# An antibody Fv against a clostridial DUF3006 protein

The target is a DUF3006 domain-containing protein from Clostridia.

Target sequence: MICIVDRIEETTAVCQREDRSVFTLPLSCLPQGVKEGDVLREENGVFKTDPDETSERRKRIRQKMKNLFSLAPVFLS

Starting Fv, with each chain numbered sequentially: VH: EVQLQQSGAELVKPGASVKLSCTASGFTYTDVYVHWVKQRPEQGLEWIGRIYLENGDTKYDPKFQGKATITADTSSNSAYLQLSSLTSEDTAVYYCSRIDPYNAFEYWGQGTLVTVSA VL: DIQMTQSPSSLSASLGGKVTITCKASQDILNPLAWYQHKPGKGPRLLIHYASMLQPGIPSRFSGSGSGRDYSFSISNLEPEDIATYYCLQTLNLRTFGGGTKLEIK

Predicted structure:
Amino acid sequence: MICIVDRIEETTAVCQREDRSVFTLPLSCLPQGVKEGDVLREENGVFKTDPDETSERRKRIRQKMKNLFSLAPVFLS
Amino acid sequence: EVQLQQSGAELVKPGASVKLSCTASGFTYTDVYVHWVKQRPEQGLEWIGRIYLENGDTKYDPKFQGKATITADTSSNSAYLQLSSLTSEDTAVYYCSRIDPYNAFEYWGQGTLVTVSA
Amino acid sequence: DIQMTQSPSSLSASLGGKVTITCKASQDILNPLAWYQHKPGKGPRLLIHYASMLQPGIPSRFSGSGSGRDYSFSISNLEPEDIATYYCLQTLNLRTFGGGTKLEIK
Repeated sequence: MICIVDRIEETTAVCQREDRSVFTLPLSCLPQGVKEGDVLREENGVFKTDPDETSERRKRIRQKMKNLFSLAPVFLS
Repeated sequence: EVQLQQSGAELVKPGASVKLSCTASGFTYTDVYVHWVKQRPEQGLEWIGRIYLENGDTKYDPKFQGKATITADTSSNSAYLQLSSLTSEDTAVYYCSRIDPYNAFEYWGQGTLVTVSA
Repeated sequence: DIQMTQSPSSLSASLGGKVTITCKASQDILNPLAWYQHKPGKGPRLLIHYASMLQPGIPSRFSGSGSGRDYSFSISNLEPEDIATYYCLQTLNLRTFGGGTKLEIK
């Protein structure tokens, strides 16, 4: 199973599944250093970060921001 | 082992400000949260706010916006709670706690009594 | 804002008995709920976090359960040192304590 860390509330990661349903995980069950925007992979009850999928997701977000700036005459005026 | 020492009791006049301290001893980590909690006589516990020591990020209960200011000094491993424009409603015991987000341990100070009296 | 309604506000029970305290949230809080014991003159003591996870060093006669909006806390085999006020705390978004339950032993 793959999910995204939507936000971290101190001791709790608020996560979103691929179907957009929301759940939480205690940070004590996650690798140290998990951040908002990280992708997590669960196998047999163990959650790990997925650096490749995290990178791919960050690329998609940056591309959306580039597309917004390509409307610059309207946006910057 | 972490121990939290809070500053001593305060007797202050209405309209004044007070600054309470919470100092950790033992060893220092900065990826921890320090919380402040208020307990009025015969009342329950109220969360005031917290600061993340790593970057100084703060969050407050809306009821304490404008009343409370939380700061930290990582070189002294201390967090502070400043209360402004004091009224009798601010008479309470104030607790600090230190929370490590990745383990089950949570540490509390002994509490500081603030008495606001004319 | 997430509100927590804790019941009952006070409770009287016998040594060796069992008590149950409940907290209801104004919205789903998805399990980041803690239970604290508070005695006069001391800082609060965390007993249970994440609805059911017992803190190290806390006796197994303390337990928690629940999900969504409805959470329960129980103490079995009551002992004199259990006289205290107990609070739930939601930690999903900011922090909100329940109103507290004062436990007395009769």

All structures and binding outcomes here come from computation, and none has been measured.

## 1. Light L92R

Light L92R gives a predicted loss, so the starting design remains the incumbent. Light L92, in CDR-L3, hydrogen-bonds through its backbone to target R7. The mutant cannot be placed reliably on the target, leaving its contacts unknown. Repulsion between the new arginine and target R7 is one plausible cause.

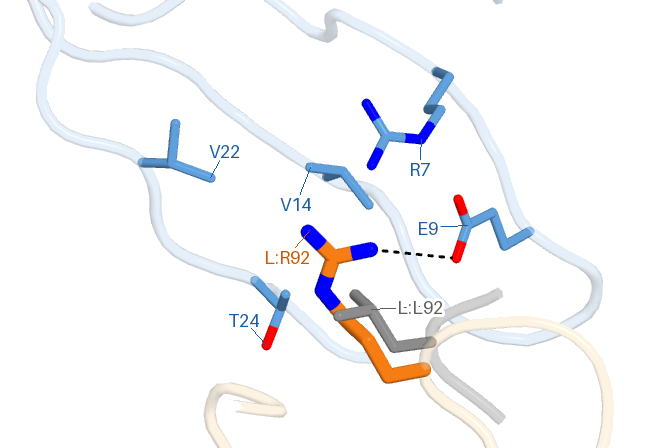
Light L92R near target R7, E9, V14, V22 and T24, with the old side chain gray, the new one orange and the target's residues blue. The close-ups each come from a single predicted structure, whose polar contacts are dashed; the text follows the consensus of the predictions, so the two can differ.

## 2. Heavy Y102K + light Y50F

With heavy Y102K + light Y50F, predicted affinity is higher, and this mutant becomes the incumbent. In CDR-H3, heavy Y102 lies against target L27 and Q32 and hydrogen-bonds to the backbone of target G33 and V34. The lysine only grazes target S28 and Q32.

In CDR-L2, removing the hydroxyl of light Y50 ends its hydrogen bonding to target T24. The ring still covers target T24, L25 and P26, and now meets T12 too. These contacts do not readily explain the gain, and this mutant alone cannot tell us which swap is responsible.

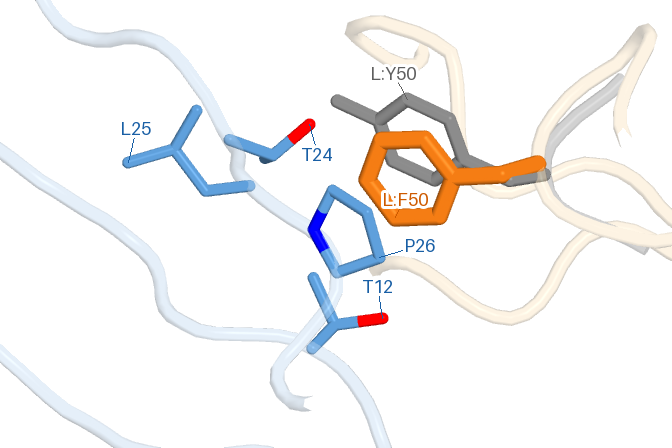
Light Y50F beside target T12, T24, L25 and P26.

## 3. Light P32T + light F50Y

Light P32T + light F50Y leaves predicted affinity about the same, and neither swap is kept. Threonine at light 32, in CDR-L1, rests against target T12 and T24 as proline does. The tyrosine restores hydrogen bonding to target T24 but no longer packs against target T12 or L25, while light L30 picks up target F23. The new contacts may simply balance those given up.

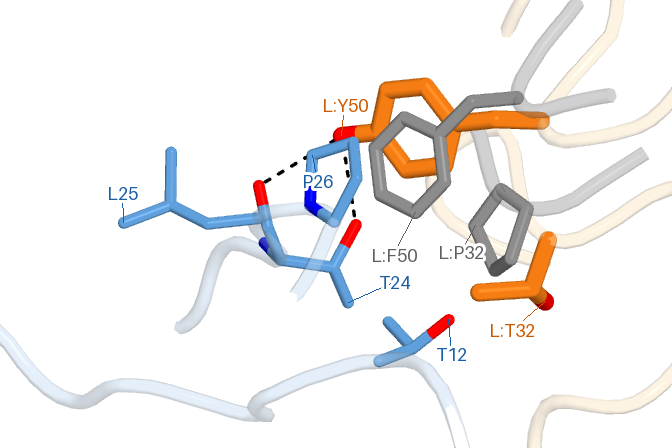
Light P32T + light F50Y with target T12, T24, L25 and P26.

## 4. Light F50W

Predicted affinity is lower with light F50W, and the incumbent keeps its phenylalanine. Both rings contact target T12, T24, L25 and P26, so the contacts alone offer no explanation. Perhaps the larger indole fits less comfortably among its present neighbours.

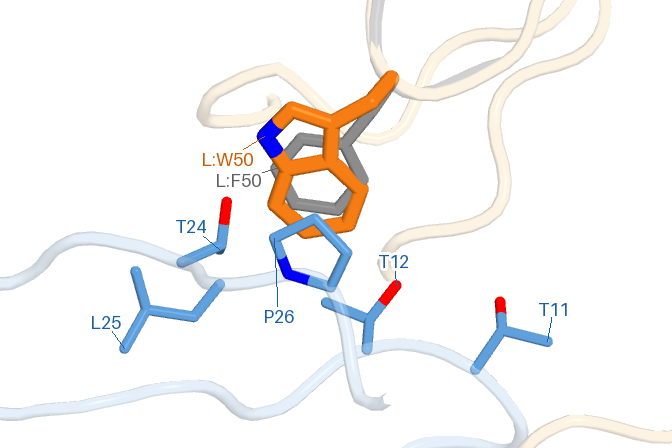
Light F50W near target T11, T12, T24, L25 and P26, with the old binder superimposed on the new pose.

## 5. Light L92N

Light L92N brings a large predicted loss and is dropped. In the incumbent, the leucine lightly brushes target R7, E9, V14 and T24. Asparagine hydrogen-bonds to target R7 through both its backbone and its side chain.

Added hydrogen bonds need not pay, because a polar group must shed water to form them. Since arginine also loses here, a reasonable inference is that leucine's nonpolar bulk is worth more than its faint contacts suggest.

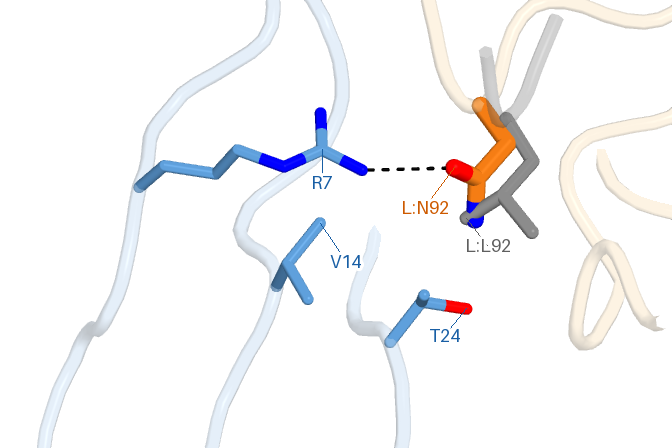
Light L92N next to target R7, V14 and T24.

## 6. Light L30S

The swap light L30S yields a predicted loss, and the incumbent stands. Light L30, in CDR-L1, lays its side chain over target V22 and T24, on a strand, while its backbone hydrogen-bonds to T24. Serine preserves the backbone bond but loses the packing. This suggests that hydrophobic cover of the strand matters in its own right.

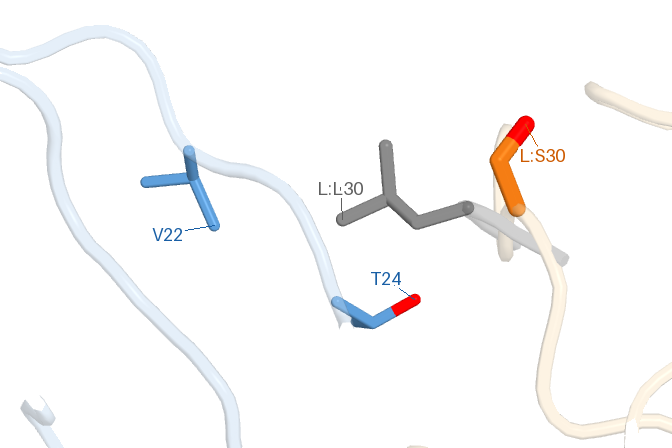
Light L30S beside target V22 and T24.

## 7. Light P32A + light F50W

For light P32A + light F50W, predicted affinity is essentially unchanged, so the incumbent stays. Proline sits against target T12 and T24, whereas alanine hardly reaches T24. The tryptophan covers target T24, L25 and P26 and hydrogen-bonds to T24, but lacks phenylalanine's contact with T12.

Recall that light F50W alone is a predicted loss. Alanine at light 32 offsets it, possibly by giving the indole room to settle and use its NH group. The effect of a swap can depend on its neighbours.

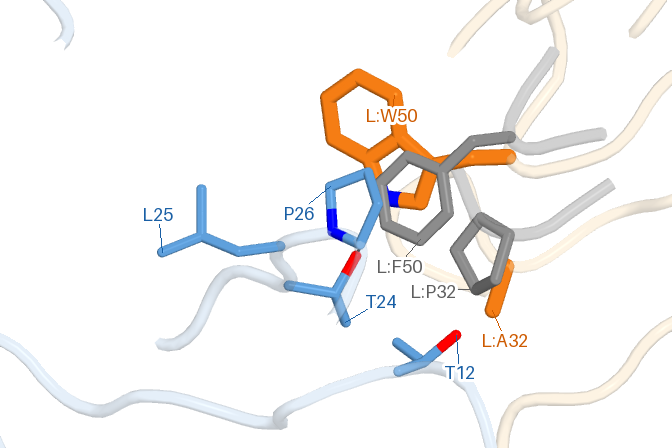
Light P32A + light F50W with target T12, T24, L25 and P26.

## 8. Light L30N + light R95H

Light L30N + light R95H has lower predicted affinity and is set aside. Like serine, asparagine at light 30 keeps the backbone bond to target T24 but gives up leucine's packing against target V22 and T24. In CDR-L3, light R95 forms a salt bridge with E10, in a target loop. Histidine, shorter and mostly neutral, makes only glancing contact there. Either swap could be costly, and their shares cannot be separated.

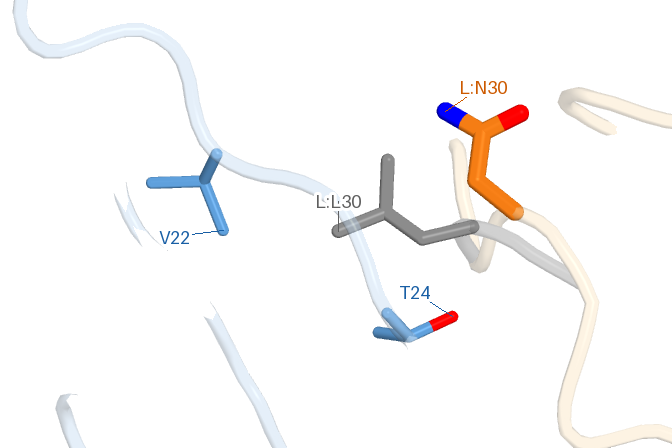
Light L30N near target V22 and T24.

## 9. Heavy Y33V

A predicted loss follows heavy Y33V, so the tyrosine stays. This CDR-H1 position contacts target E10 with either side chain, and in the mutant heavy Y52 adds a hydrogen bond to the backbone of that glutamate. The contacts therefore do not account for the result. A broad aromatic ring may enclose target E10 better than a short, branched valine.

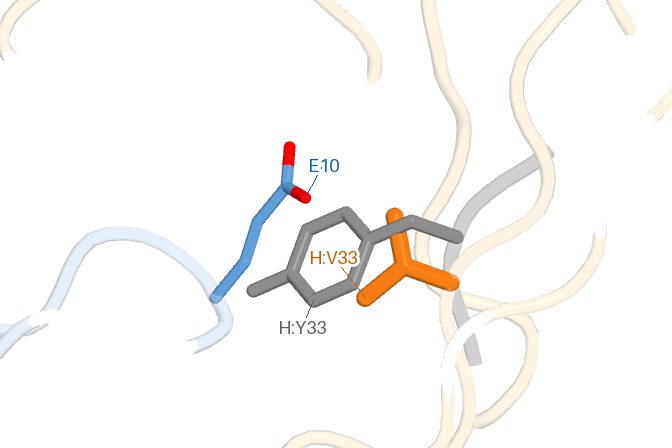
Heavy Y33V next to target E10.

## 10. Heavy I99L

Heavy I99L gives a predicted gain and joins heavy Y102K + light Y50F in the incumbent. Isoleucine at this CDR-H3 position only skims target E10 and T11, while leucine packs against both. The side chains are isomers, so shape is the likely reason: moving the branch farther from the backbone seems to suit the target loop.

Contacts also shift elsewhere. Heavy K102 now rests on target L27 and hydrogen-bonds to the backbone of target L27 and L30, while light F50 loses target T12. Part of the gain may come from this resettling.

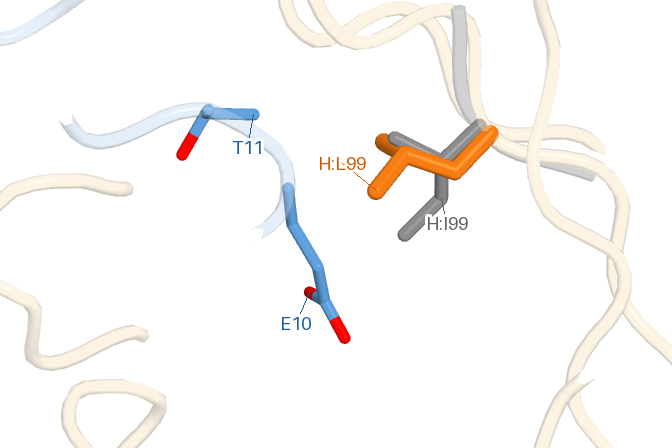
Heavy I99L beside target E10 and T11.

## 11. Light R95L

With light R95L, predicted affinity is much lower, and the swap is discarded. Leucine has no charge with which to replace the arginine's salt bridge to target E10, and no dependable model of the complex emerges. Several binder side chains surround this glutamate, and enclosing a carboxylate without a countercharge is generally expensive. That reading also fits mutant 8, which carries histidine here.

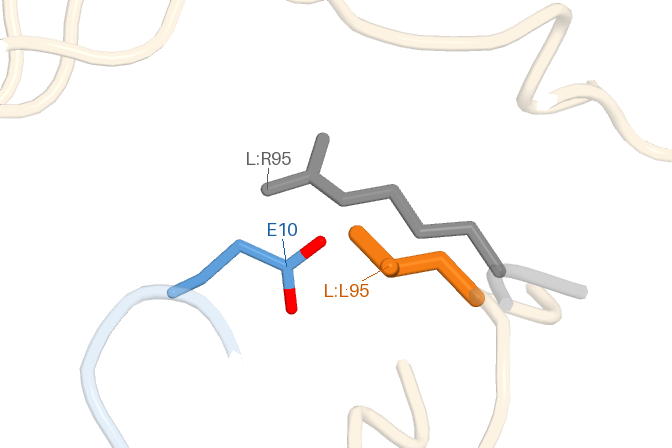
Light R95L with target E10.

## 12. Heavy K102I + light L30S

Heavy K102I + light L30S produces a large predicted loss, leaving the incumbent in place. Lysine's hydrogen bonds to the backbone of target L27 and L30 disappear, and isoleucine, which has no side-chain donor, merely brushes target L27 and S28. Serine at light 30 again gives up the packing against target V22 and T24. Heavy H35 also stops packing against target E10.

Light L30S alone is a more moderate loss, hinting that heavy K102I adds to the damage, although that comparison involves an earlier incumbent.

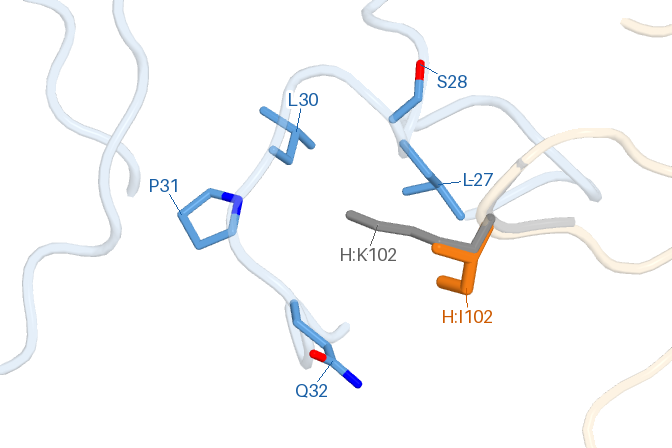
Heavy K102I near target L27, S28, L30, P31 and Q32.

## 13. Light F50T

The light F50T mutant shows a large predicted loss and is not kept. Phenylalanine spans target T24, L25 and P26, but threonine reaches only P26. A new contact between heavy K102 and target S28 does not make up the difference. This stretch of strand appears to need a wider surface than threonine offers.

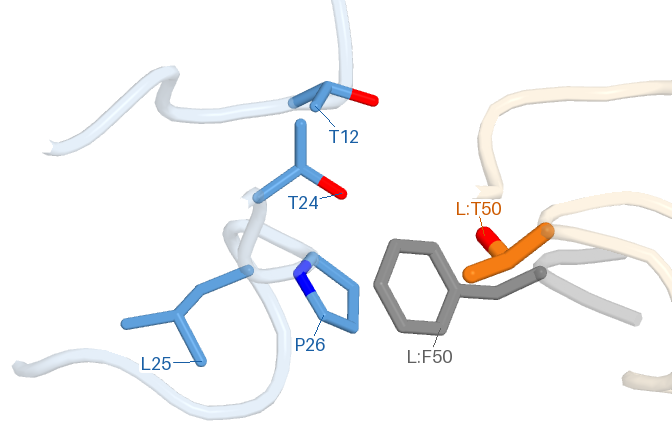
Light F50T beside target T12, T24, L25 and P26.

## 14. Light F50Y

Light F50Y makes no appreciable difference to predicted affinity, and phenylalanine is retained. Tyrosine covers the same target T24, L25 and P26 and adds hydrogen bonds to the backbone and side chain of T24. Elsewhere, heavy H35 loses its packing against target E10, and heavy K102 loses its packing and backbone hydrogen bond with target L27.

The hydroxyl thus seems optional. Because undoing light Y50F is neutral here, heavy Y102K is the likelier source of the gain in mutant 2, though it is never tested alone.

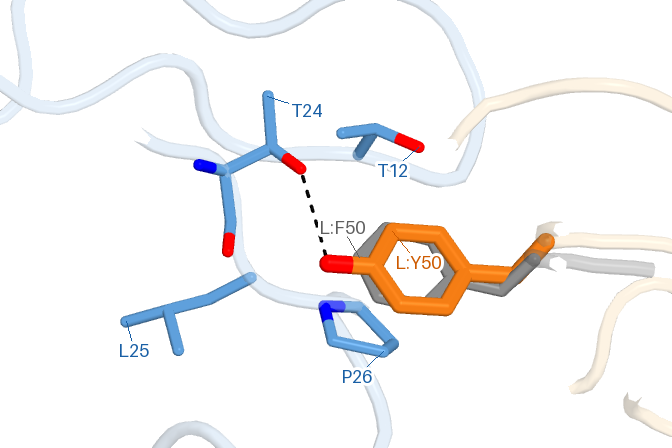
Light F50Y with target T12, T24, L25 and P26.

## 15. Light F50L

Predicted affinity is lower for light F50L, so the incumbent holds. Leucine keeps target P26 but loses T24 and L25. Heavy K102 also lets go of target L27 and L30, while heavy Y33 gains contact with target E9 and light T91 with target E10. Hydrophobicity alone appears insufficient at light 50, where a flat ring probably lies along the strand better than a branched chain.

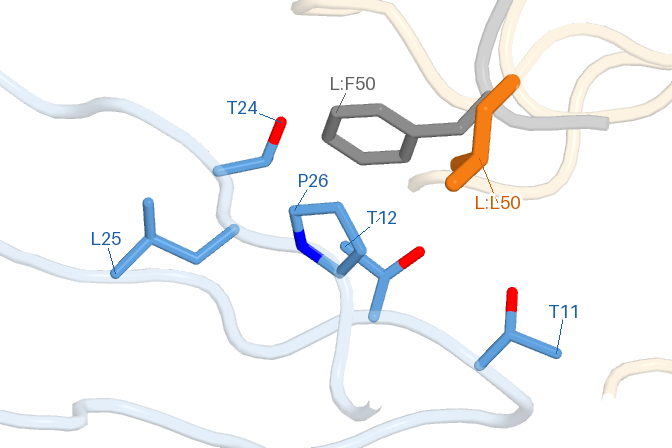
Light F50L near target T11, T12, T24, L25 and P26.

## 16. Light F50L + light R95A

Light F50L + light R95A results in a large predicted loss, and neither swap is carried forward. The mutant removes both the ring over target T24, L25 and P26 and the charge that pairs with target E10. Its position on the target is too uncertain for new contacts to be read. The outcome agrees with the separate losses from light F50L and light R95L.

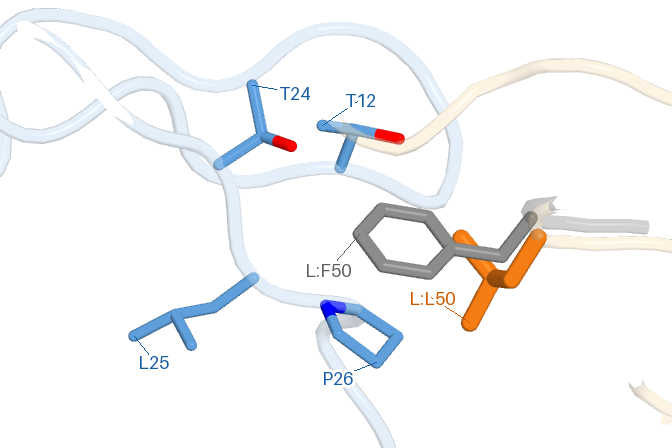
Light F50L beside target T12, T24, L25 and P26, with the mutant superimposed on the earlier design's pose.

## 17. Heavy P101H + light L30W

Heavy P101H + light L30W has much lower predicted affinity and is rejected. In CDR-H3, heavy P101 presses against target E10. Histidine instead hydrogen-bonds to that residue's backbone and leans on target L27. Tryptophan at light 30 keeps the backbone bond to target T24 but, despite its size, does not reproduce leucine's packing against target V22 and T24. Lost packing at either site, or the loss of proline's rigidity, could contribute.

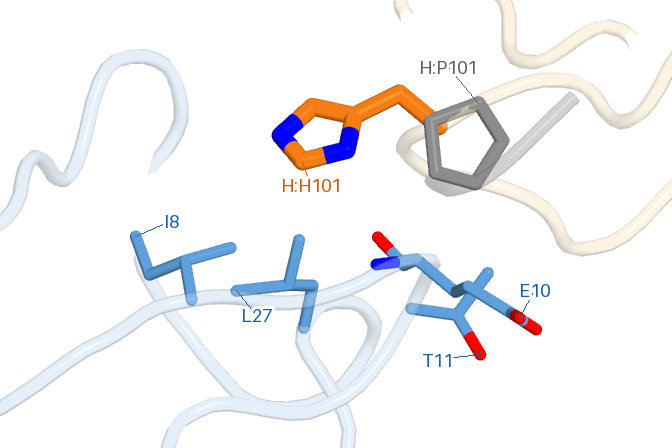
Heavy P101H with target I8, E10, T11 and L27.

## The final incumbent

The best design overall is mutant 10, which carries heavy I99L + heavy Y102K + light Y50F. It shows a large predicted gain over the start, and its interface is modelled with moderate confidence.

Final Fv: VH: EVQLQQSGAELVKPGASVKLSCTASGFTYTDVYVHWVKQRPEQGLEWIGRIYLENGDTKYDPKFQGKATITADTSSNSAYLQLSSLTSEDTAVYYCSRLDPKNAFEYWGQGTLVTVSA VL: DIQMTQSPSSLSASLGGKVTITCKASQDILNPLAWYQHKPGKGPRLLIHFASMLQPGIPSRFSGSGSGRDYSFSISNLEPEDIATYYCLQTLNLRTFGGGTKLEIK

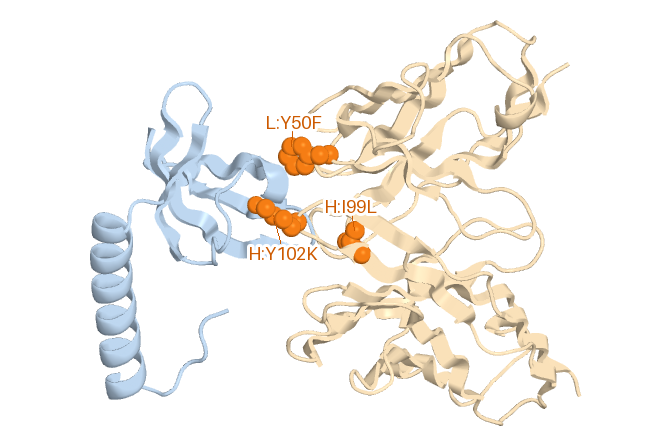
The whole final complex, with the target pale blue, the binder pale orange and the side chains that differ from the start as orange spheres.

## What this target wants from a binder

At the target loop containing E10, the predictions favor a positive charge within a snug enclosure. Light R95 supplies the salt bridge, and every mutant that replaces it is a predicted loss. Heavy Y33, H35, L99 and P101 surround the glutamate, with tyrosine preferred to valine at heavy 33 and leucine to isoleucine at heavy 99. Heavy H35 also hydrogen-bonds to target E10, and heavy K59 pairs with target E9, but neither position is varied.

Along the target strand from V22 to P26, they favor well-fitted nonpolar cover. Leucine suits light 30, where serine, asparagine and tryptophan all keep the backbone bond but lose the packing. Light 50 does best with phenylalanine or tyrosine, and tryptophan breaks even only alongside light P32A. Near target R7, leucine at light 92 is preferred to arginine or asparagine. Lysine appears to suit heavy 102, within reach of the backbone of target L27 and L30, though that evidence comes from paired swaps.

The predictions argue against removing the charge at light 95, giving up the rings at light 50 and heavy 33, or making light 30 or light 92 polar. An added hydrogen bond is not by itself a reason to expect higher affinity for this target.